Student: Which surface of the Azospirillaceae toxin CcdB does this nanobody cover?

The target is: MRHLDVCINPDAAGSPDHPVPYLLVVQGDHVEVATSRVVIPLARLHPGSPVARELTPVVEVAGERLVVMSPLIAGIPVRDIGPAVASLTERHSEIRRAIDVLTGDF

The starting binder is: QLQLVESGGGLVQAGGSMRLSCAASGSNAIPYDGWHRQAPGKQRELVAAIFLTFTFYDDSVKGRFTISRDNTKNTVYLQMNSLKVEDTAVYYCARFVLLDDEFRTYWGQGTQVTVSS

Folding the sequences together gives this model.
């Protein structure tokens, strides 16, 4: 799995109403950690979903609109990340901005 | 292991009100919590969710239902007002959280809400 891969959330497999179908890999490809990846959950967009302009942008994966849940960013074991099914490399500036907003200016 | 226990369901007349509670045990991580419902013969659907200070609602319940959280009790509430017969369903709470180094969704056992005309 590589930077900005959209991976299946295994906990959501077989559950079409699961709130978080995917995990977005935000760990840089040059970061050599074999056993874990830093991810941001992608949550299903519903009327009234919590979308803050830059912190939690909306993206599209396989025709489905999803919220980038940046405040739930976490490092998790690779075994808990499903196969990559898409990439958000074309949205990299928006994802980078969301992480910048999350972590603030220093 | 995180456990979710729903309570507060039952029988209510149309136009009435009811409050559901979902008590969580085991974790204080930053959660994404939701209420889902499943009517007989229907797929389970998201009704309301809460994440940090943000809330969101399905259009069918907007203005009638309110989700809230009490972090001191680790409990999520669904206040249901102006209830309609079509709100009859089993209501489930769900929590998406990082626990034991895994992202997991936990479901409660469900509570029946029956709205009579």
């Amino acid at each position: 799995m590589r930077h900005l891969d959209v991976c299946i959330n295994p906990d959501a497999a077989g559950s079409p109403d699961h709130p978080v179908p995917y995990l977005l890999v935000v760990q840089g490809d040059h970061v050599e950690v074999a056993t874990s990846r830093v991810v941001i959950p992608l949550a299903r967009l519903h009327p009234g979903s919590p979308v803050a302009r830059e912190l939690t942008p909306v993206v599209e994966v396989a025709g489905e609109r999803l919220v980038v849940m940046s405040p739930l960013i976490a490092g998790i074991p690779v075994r808990d990340i499903g196969p990559a099914v898409a990439s958000l490399t074309e949205r990299h500036s928006e994802i980078r901005r969301a992480i910048d907003v999350l972590t603030g200016d220093f | 292991q995180l456990q979710l226990v729903e309570s507060g369901g039952g029988l209510v007349q149309a136009g009435g009100s009811m409050r559901l509670s979902c008590a969580a045990s085991g974790s204080n991580a930053i959660p994404y919590d939701g209420w889902h419902r499943q009517a007989p013969g229907k797929q389970r659907e998201l009704v309301a969710a809460i994440f940090l200070t943000f809330t969101f609602y399905d259009d069918s319940v907007k203005g009638r239902f309110t989700i809230s959280r009490d972090n001191t009790k680790n409990t999520v509430y669904l206040q249901m007002n102006s209830l309609k017969v079509e709100d009859t369903a089993v209501y489930y709470c769900a929590r998406f959280v990082l626990l034991d180094d895994e992202f997991r969704t936990y479901w409660g056992q469900g509570t029946q809400v029956t709205v009579s005309s």

Tutor: A largely hydrophobic patch including target Pro41, Met69, Pro71, Leu72 and Ile76, with Asp17 and Asp80 nearby. Numbering is sequential along each chain, with no antibody scheme. All structures and changes in binding here are predictions, not measurements.

Student: Binder Tyr32, in CDR1, rests against target Pro19 and Met69. Would tyrosine 32 to leucine mature affinity?

Tutor: Yes, predicted affinity rises greatly, and this design becomes the current lead. Leu32 keeps both contacts and adds target Leu45. A compact, nonpolar side chain probably fits here better than a phenol ring.

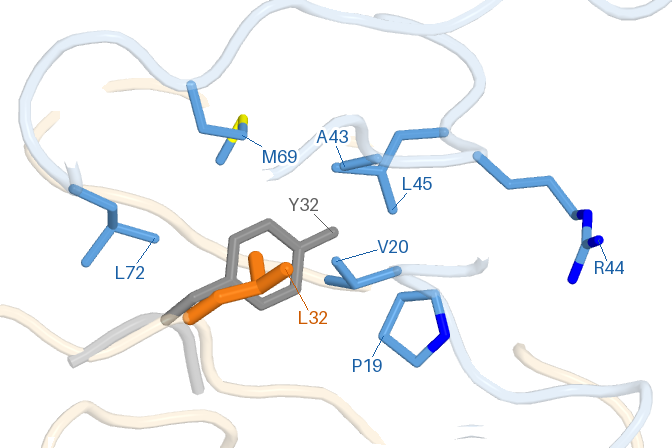
Tyrosine 32 to leucine near target Pro19, Leu45 and Met69, with the old side chain gray, the new orange and target residues blue. These views use one predicted model apiece and draw its polar contacts as dashes; some don't hold up in repeat predictions, and the text doesn't count them.

Student: In CDR3, Leu98 touches target Ala74. With leucine 98 to valine, how would the binder fare?

Tutor: Likely worse than the current lead, so leucine stays. Valine still touches Ala74, and the contacts don't explain the loss.

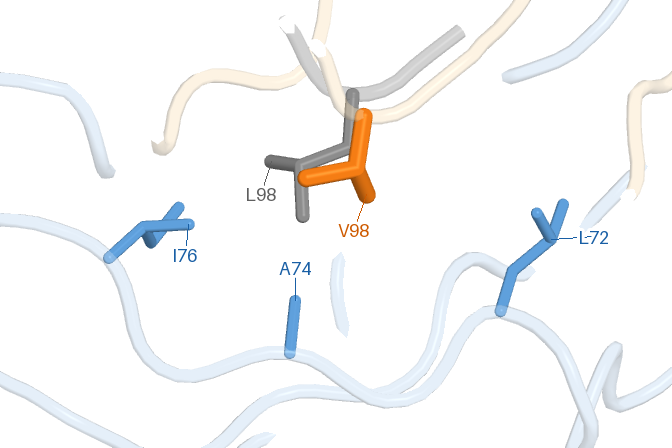
Leucine 98 to valine near target Leu72, Ala74 and Ile76.

Student: CDR2's Phe56 meets target Leu45, His46 and Pro47; CDR3's Phe96 meets target His18, Val20, Pro41 and Leu72. Do phenylalanine 56 to tryptophan and phenylalanine 96 to valine make a better or worse binder?

Tutor: A far worse one, as predicted, and the pair is dropped. No reliable binding arrangement emerges, and neither substitution can be blamed alone.

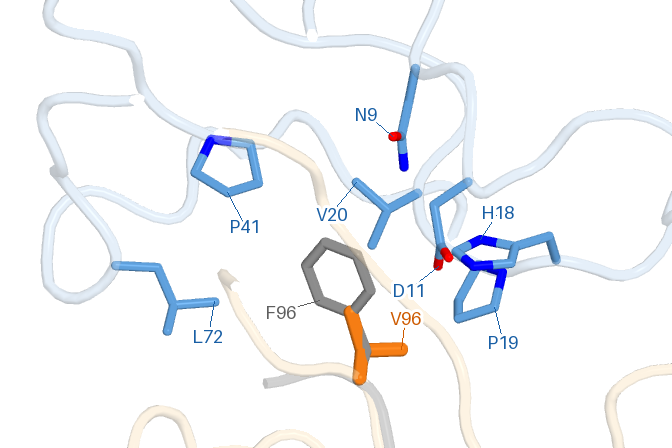
Phenylalanine 96 to valine, overlaid on the earlier pose, near target Val20, Pro41 and Leu72.

Student: CDR2's Phe54 lies against target Pro50, Val51 and Ala52, while CDR3's Arg104 grazes target Asp11. Tighter or looser after phenylalanine 54 to arginine and arginine 104 to asparagine?

Tutor: Much looser in the prediction, so the current lead stands. The binder cannot be placed with confidence. A charge beside those nonpolar residues may be costly, though both substitutions could contribute.

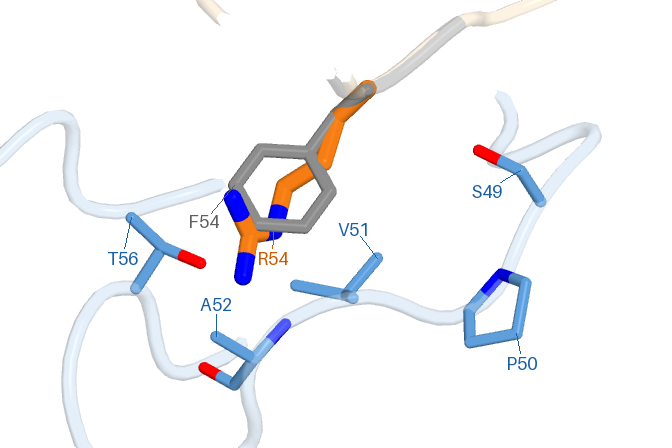
Phenylalanine 54 to arginine, overlaid on the earlier pose, near target Pro50, Val51 and Ala52.

Student: Binder Phe54 and Phe96 have those same contacts. Would phenylalanine 54 to asparagine with phenylalanine 96 to arginine mature affinity?

Tutor: No, computed affinity erodes sharply, and both rings stay. The variant's placement is uncertain; plausibly, polar side chains suit these hydrophobic patches poorly.

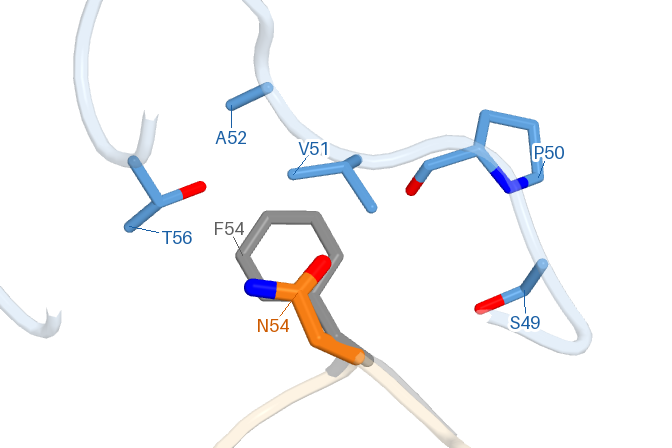
Phenylalanine 54 to asparagine, overlaid on the earlier pose, near target Pro50, Val51 and Ala52.

Student: CDR2's Thr55 shares a backbone hydrogen bond with target Gly48, and binder Phe96 still covers target Val20 and Pro41. How would threonine 55 to serine with phenylalanine 96 to leucine fare?

Tutor: Likely far worse than the current lead, which stays. Both substitutions look mild, and without a trustworthy structure the cause remains open.

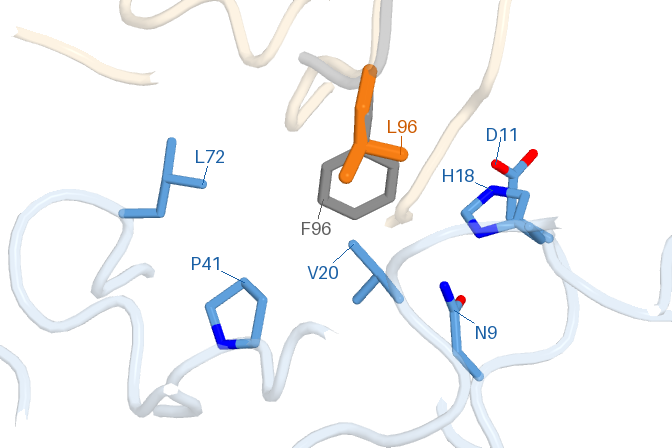
Phenylalanine 96 to leucine, overlaid on the earlier pose, near target Val20, Pro41 and Leu72.

Student: Binder Phe56 lies along target Leu45 through Pro47; CDR3's Asp101 brushes target Ile76, Pro77 and Asp80. Is the binder better or worse with phenylalanine 56 to leucine and aspartate 101 to proline?

Tutor: Predicted to be far worse, so neither is kept. Leu56 touches target Arg44 and Leu45, while binder His36 loses its hydrogen bond to target Asp17. Leucine may cover too little surface, or proline may strain CDR3.

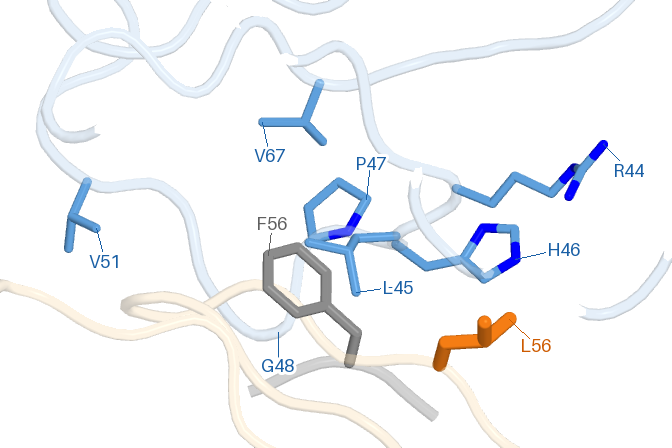
Phenylalanine 56 to leucine near target Arg44, Leu45 and His46.

Student: CDR2's Phe51 contacts target Met69, Pro71 and Leu72, with binder Phe56 still on the target's Leu45 loop. Tighter or looser after phenylalanine 51 to leucine and phenylalanine 56 to tryptophan?

Tutor: Tighter, as modelled, and this becomes the current lead. Leu51 keeps the same partners, while Trp56 spans target Leu45, Val67 and Met69. The larger ring may bridge that hydrophobic surface better, but the gain belongs to the pair.

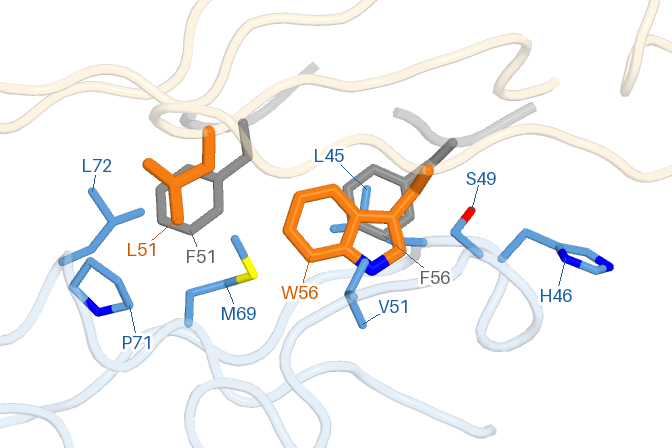
Phenylalanine 51 to leucine and phenylalanine 56 to tryptophan near target Leu45, Met69 and Pro71.

Student: Binder Thr55 now skims target Ser49 and Val51, and binder Asp101 still brushes target Ile76, Pro77 and Asp80. Would threonine 55 to leucine with aspartate 101 to arginine mature affinity?

Tutor: No, predicted affinity erodes, and both are discarded. Binder Leu55 forms a backbone hydrogen bond with target His46, and Arg101 makes only glancing contacts. Binder Leu32 loses target Met69 and Trp56 loses target Val67, which may outweigh any gains.

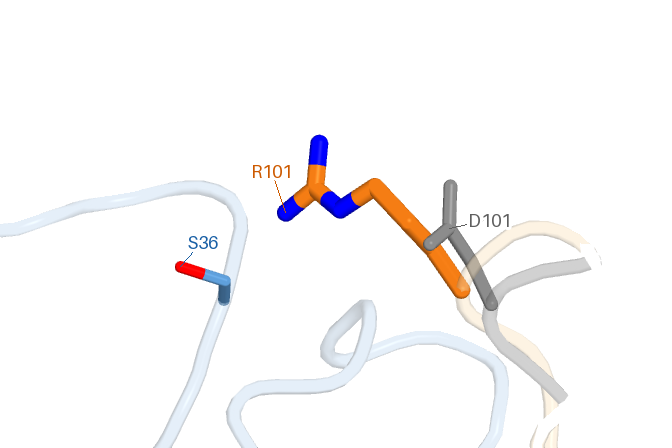
Aspartate 101 to arginine near target Ser36.

Student: CDR1's Pro31 has no lasting target contact, and CDR3's Glu102 sits near target Asp80. How would proline 31 to serine with glutamate 102 to arginine fare?

Tutor: Likely better, and this design becomes the current lead. Ser31 grazes target Leu72, Arg102 rests against target Asp80, and binder Trp56 gains target Thr56. Relief of repulsion between negative charges is a plausible reason, though serine may contribute.

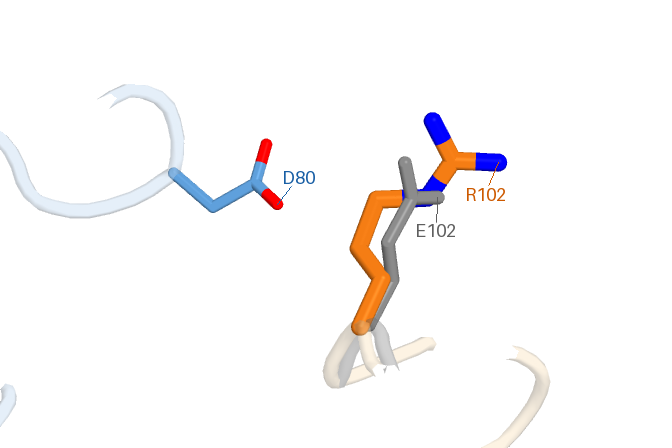
Glutamate 102 to arginine near target Asp80.

Student: Binder Ser31 has only that light contact, whereas CDR3's Phe103 nestles among target Leu23, Pro41, Leu72, Ala74 and Ile76. Do serine 31 to phenylalanine and phenylalanine 103 to isoleucine make a better or worse binder?

Tutor: A far worse one by prediction, so neither carries forward. No dependable pose emerges. Added bulk in CDR1 or the missing ring in CDR3 could be responsible.

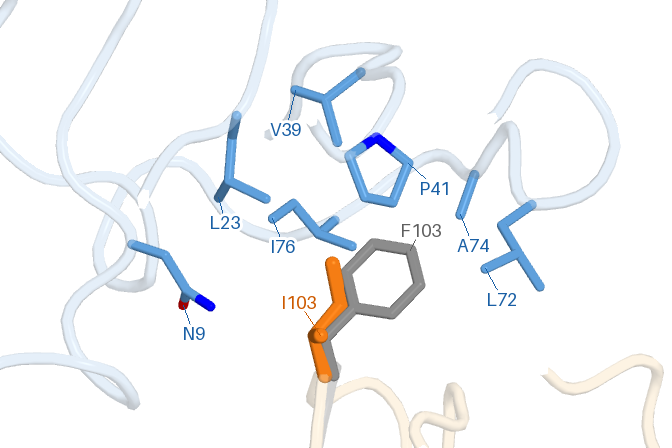
Phenylalanine 103 to isoleucine, overlaid on the earlier pose, near target Leu23, Pro41 and Ile76.

Student: CDR3's Asp100 makes no consistent target contact. Tighter or looser after aspartate 100 to glycine?

Tutor: Neither, really: predicted binding is similar, and aspartate stays. Glycine also has no regular partner, probably explaining the tolerance, although binder Asp58 loses its hydrogen bond to target His46.

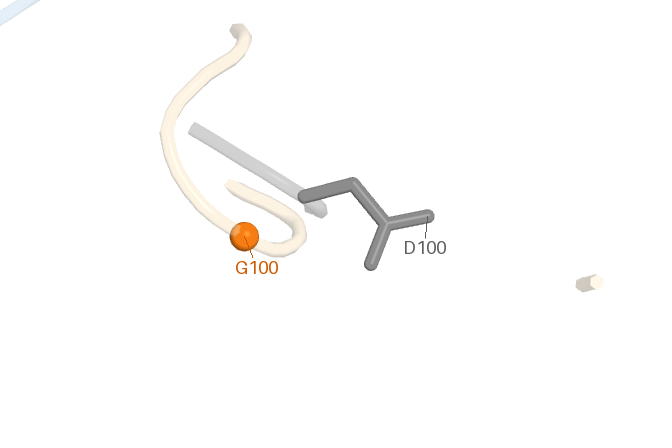
Aspartate 100 to glycine, with no target residue close enough to draw.

Student: CDR2's Leu52 touches target Pro71, and binder Phe103 occupies its hydrophobic patch. Would leucine 52 to serine with phenylalanine 103 to histidine mature affinity?

Tutor: No, modelled affinity falls, and the current lead stays. Neither new residue holds a contact, and binder Phe96 loses target Leu72. These more polar side chains probably match the nonpolar surface less well.

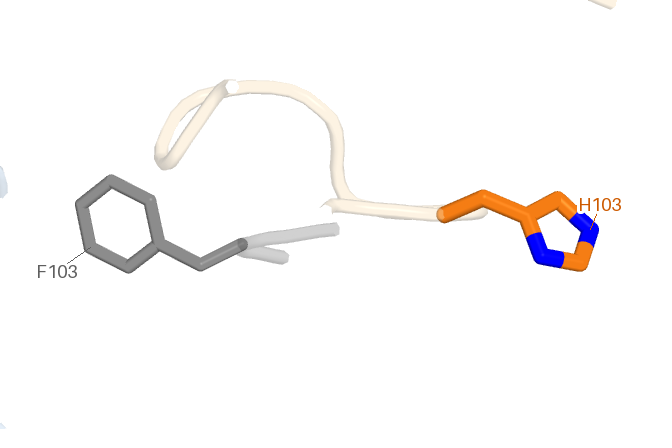
Phenylalanine 103 to histidine, with the old binder overlaid on the new pose and no target residue close enough to draw.

Student: With binder Leu52 on target Pro71 and Asp101 just reaching the target around Pro77, how would leucine 52 to arginine plus aspartate 101 to threonine fare?

Tutor: Likely on par with the current lead, which is retained. Arg52 loses Pro71, while Thr101 settles against Pro77. Either the leucine contact is dispensable or other gains offset it.

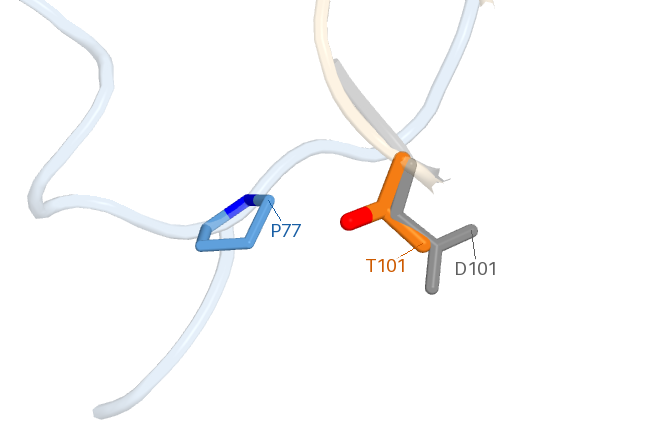
Aspartate 101 to threonine near target Pro77.

Student: Binder Trp56 now touches target Leu45, Gly48, Thr56, Val67 and Met69. Does tryptophan 56 to isoleucine make a better or worse binder?

Tutor: A worse one, as computed, so tryptophan stays. Of those partners, isoleucine keeps only Leu45, suggesting that the broad ring is needed to span them.

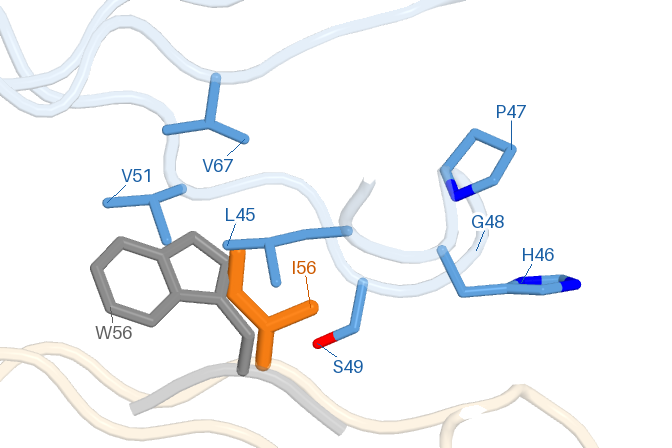
Tryptophan 56 to isoleucine near target Leu45, Gly48 and Val67.

Student: CDR2's Tyr57 grazes target His46, and binder Arg102 meets target Asp80. Tighter or looser after tyrosine 57 to tryptophan and arginine 102 to lysine?

Tutor: Neither, in the prediction, so the current lead holds. Trp57 only skims target His46 through Ser49. Lys102 keeps the Asp80 contact, suggesting that either positive side chain serves.

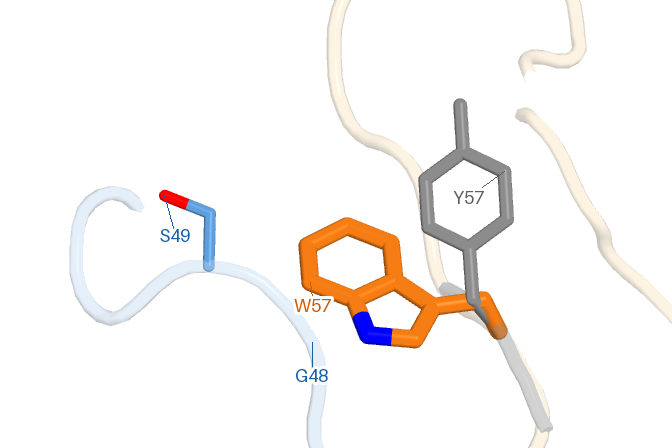
Tyrosine 57 to tryptophan near target Gly48 and Ser49.

Student: Binder Tyr57 still grazes target His46, and Phe103 lies among target Leu23, Pro41 and Ile76. Would tyrosine 57 to tryptophan with phenylalanine 103 to glycine mature affinity?

Tutor: No, expected affinity erodes, and the pair is dropped. Trp57 stays peripheral, while Gly103 makes a backbone hydrogen bond to target Asn9 but loses the ring's packing. Since Trp57 is tolerated in the previous design, glycine is the likelier cause.

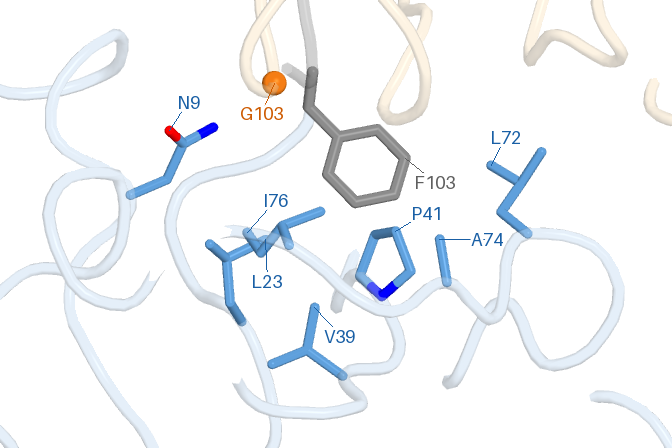
Phenylalanine 103 to glycine near target Asn9, Leu23, Pro41 and Ile76.

Student: Binder Phe96 now contacts target Val20, Pro41 and Leu72. How would phenylalanine 96 to valine fare alone?

Tutor: Likely on par with the current lead, which keeps phenylalanine. Valine touches target Pro19 and Val20, so a smaller hydrophobic residue seems sufficient here. Its earlier poor result alongside Trp56 may reflect that design's different residues at binder positions 31, 51 and 102.

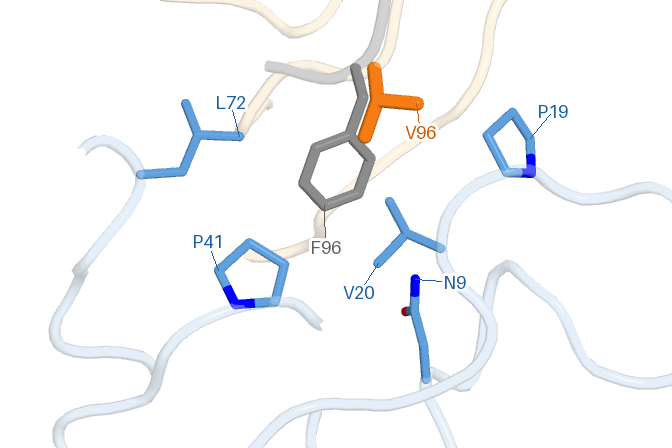
Phenylalanine 96 to valine near target Pro19, Val20 and Pro41.

Student: CDR3's Thr105 hydrogen-bonds to target His18 and, through its backbone, target Asp11, and touches target Pro19. Is the binder better or worse with threonine 105 to arginine?

Tutor: Neither; predicted binding stays comparable, and threonine remains. Arg105 keeps the Asp11 bond and adds a salt bridge and hydrogen bond to target Asp17, but loses the His18 hydrogen bond and the Pro19 contact. The exchanges may cancel.

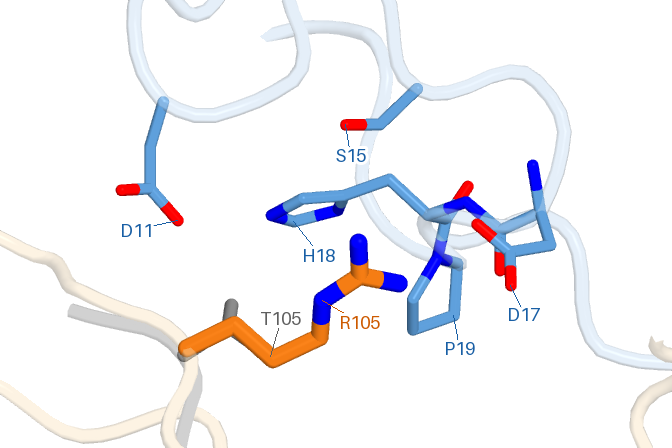
Threonine 105 to arginine near target Asp11, Asp17 and His18.

Student: Which design is best overall?

Tutor: The one combining proline 31 to serine, tyrosine 32 to leucine, phenylalanine 51 to leucine, phenylalanine 56 to tryptophan and glutamate 102 to arginine. It is predicted to bind far better than the start, with a confidently modelled interface.

Its sequence is: QLQLVESGGGLVQAGGSMRLSCAASGSNAISLDGWHRQAPGKQRELVAAILLTFTWYDDSVKGRFTISRDNTKNTVYLQMNSLKVEDTAVYYCARFVLLDDRFRTYWGQGTQVTVSS

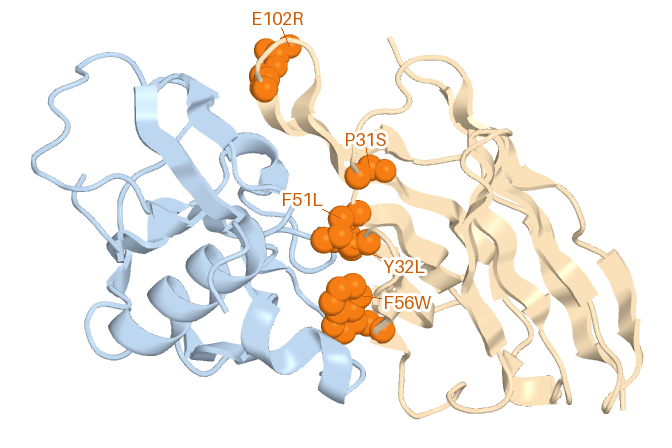
The final complex, with the target pale blue, the binder pale orange and side chains differing from the start as orange spheres.

Student: What does this target want from a binder?

Tutor: The predictions favor well-fitted hydrophobic side chains. On the binder, that means leucine over tyrosine at 32, leucine over valine at 98, and a broad tryptophan at 56 spanning target Leu45, Val67 and Met69. Paired substitutions also support phenylalanine at 54 and 103, leucine at 51, and a positive residue at 102 facing target Asp80. Binder Arg44, Asp58 and Thr105 supply polar contacts with target Asp17, His46 and His18, respectively.

Binder positions 57, 100 and 105 allow some variation, and 96 accepts valine in the final design. The predictions argue against shrinking 56, placing a negative charge beside target Asp80, or trading the rings at 54 and 103 for small or polar side chains.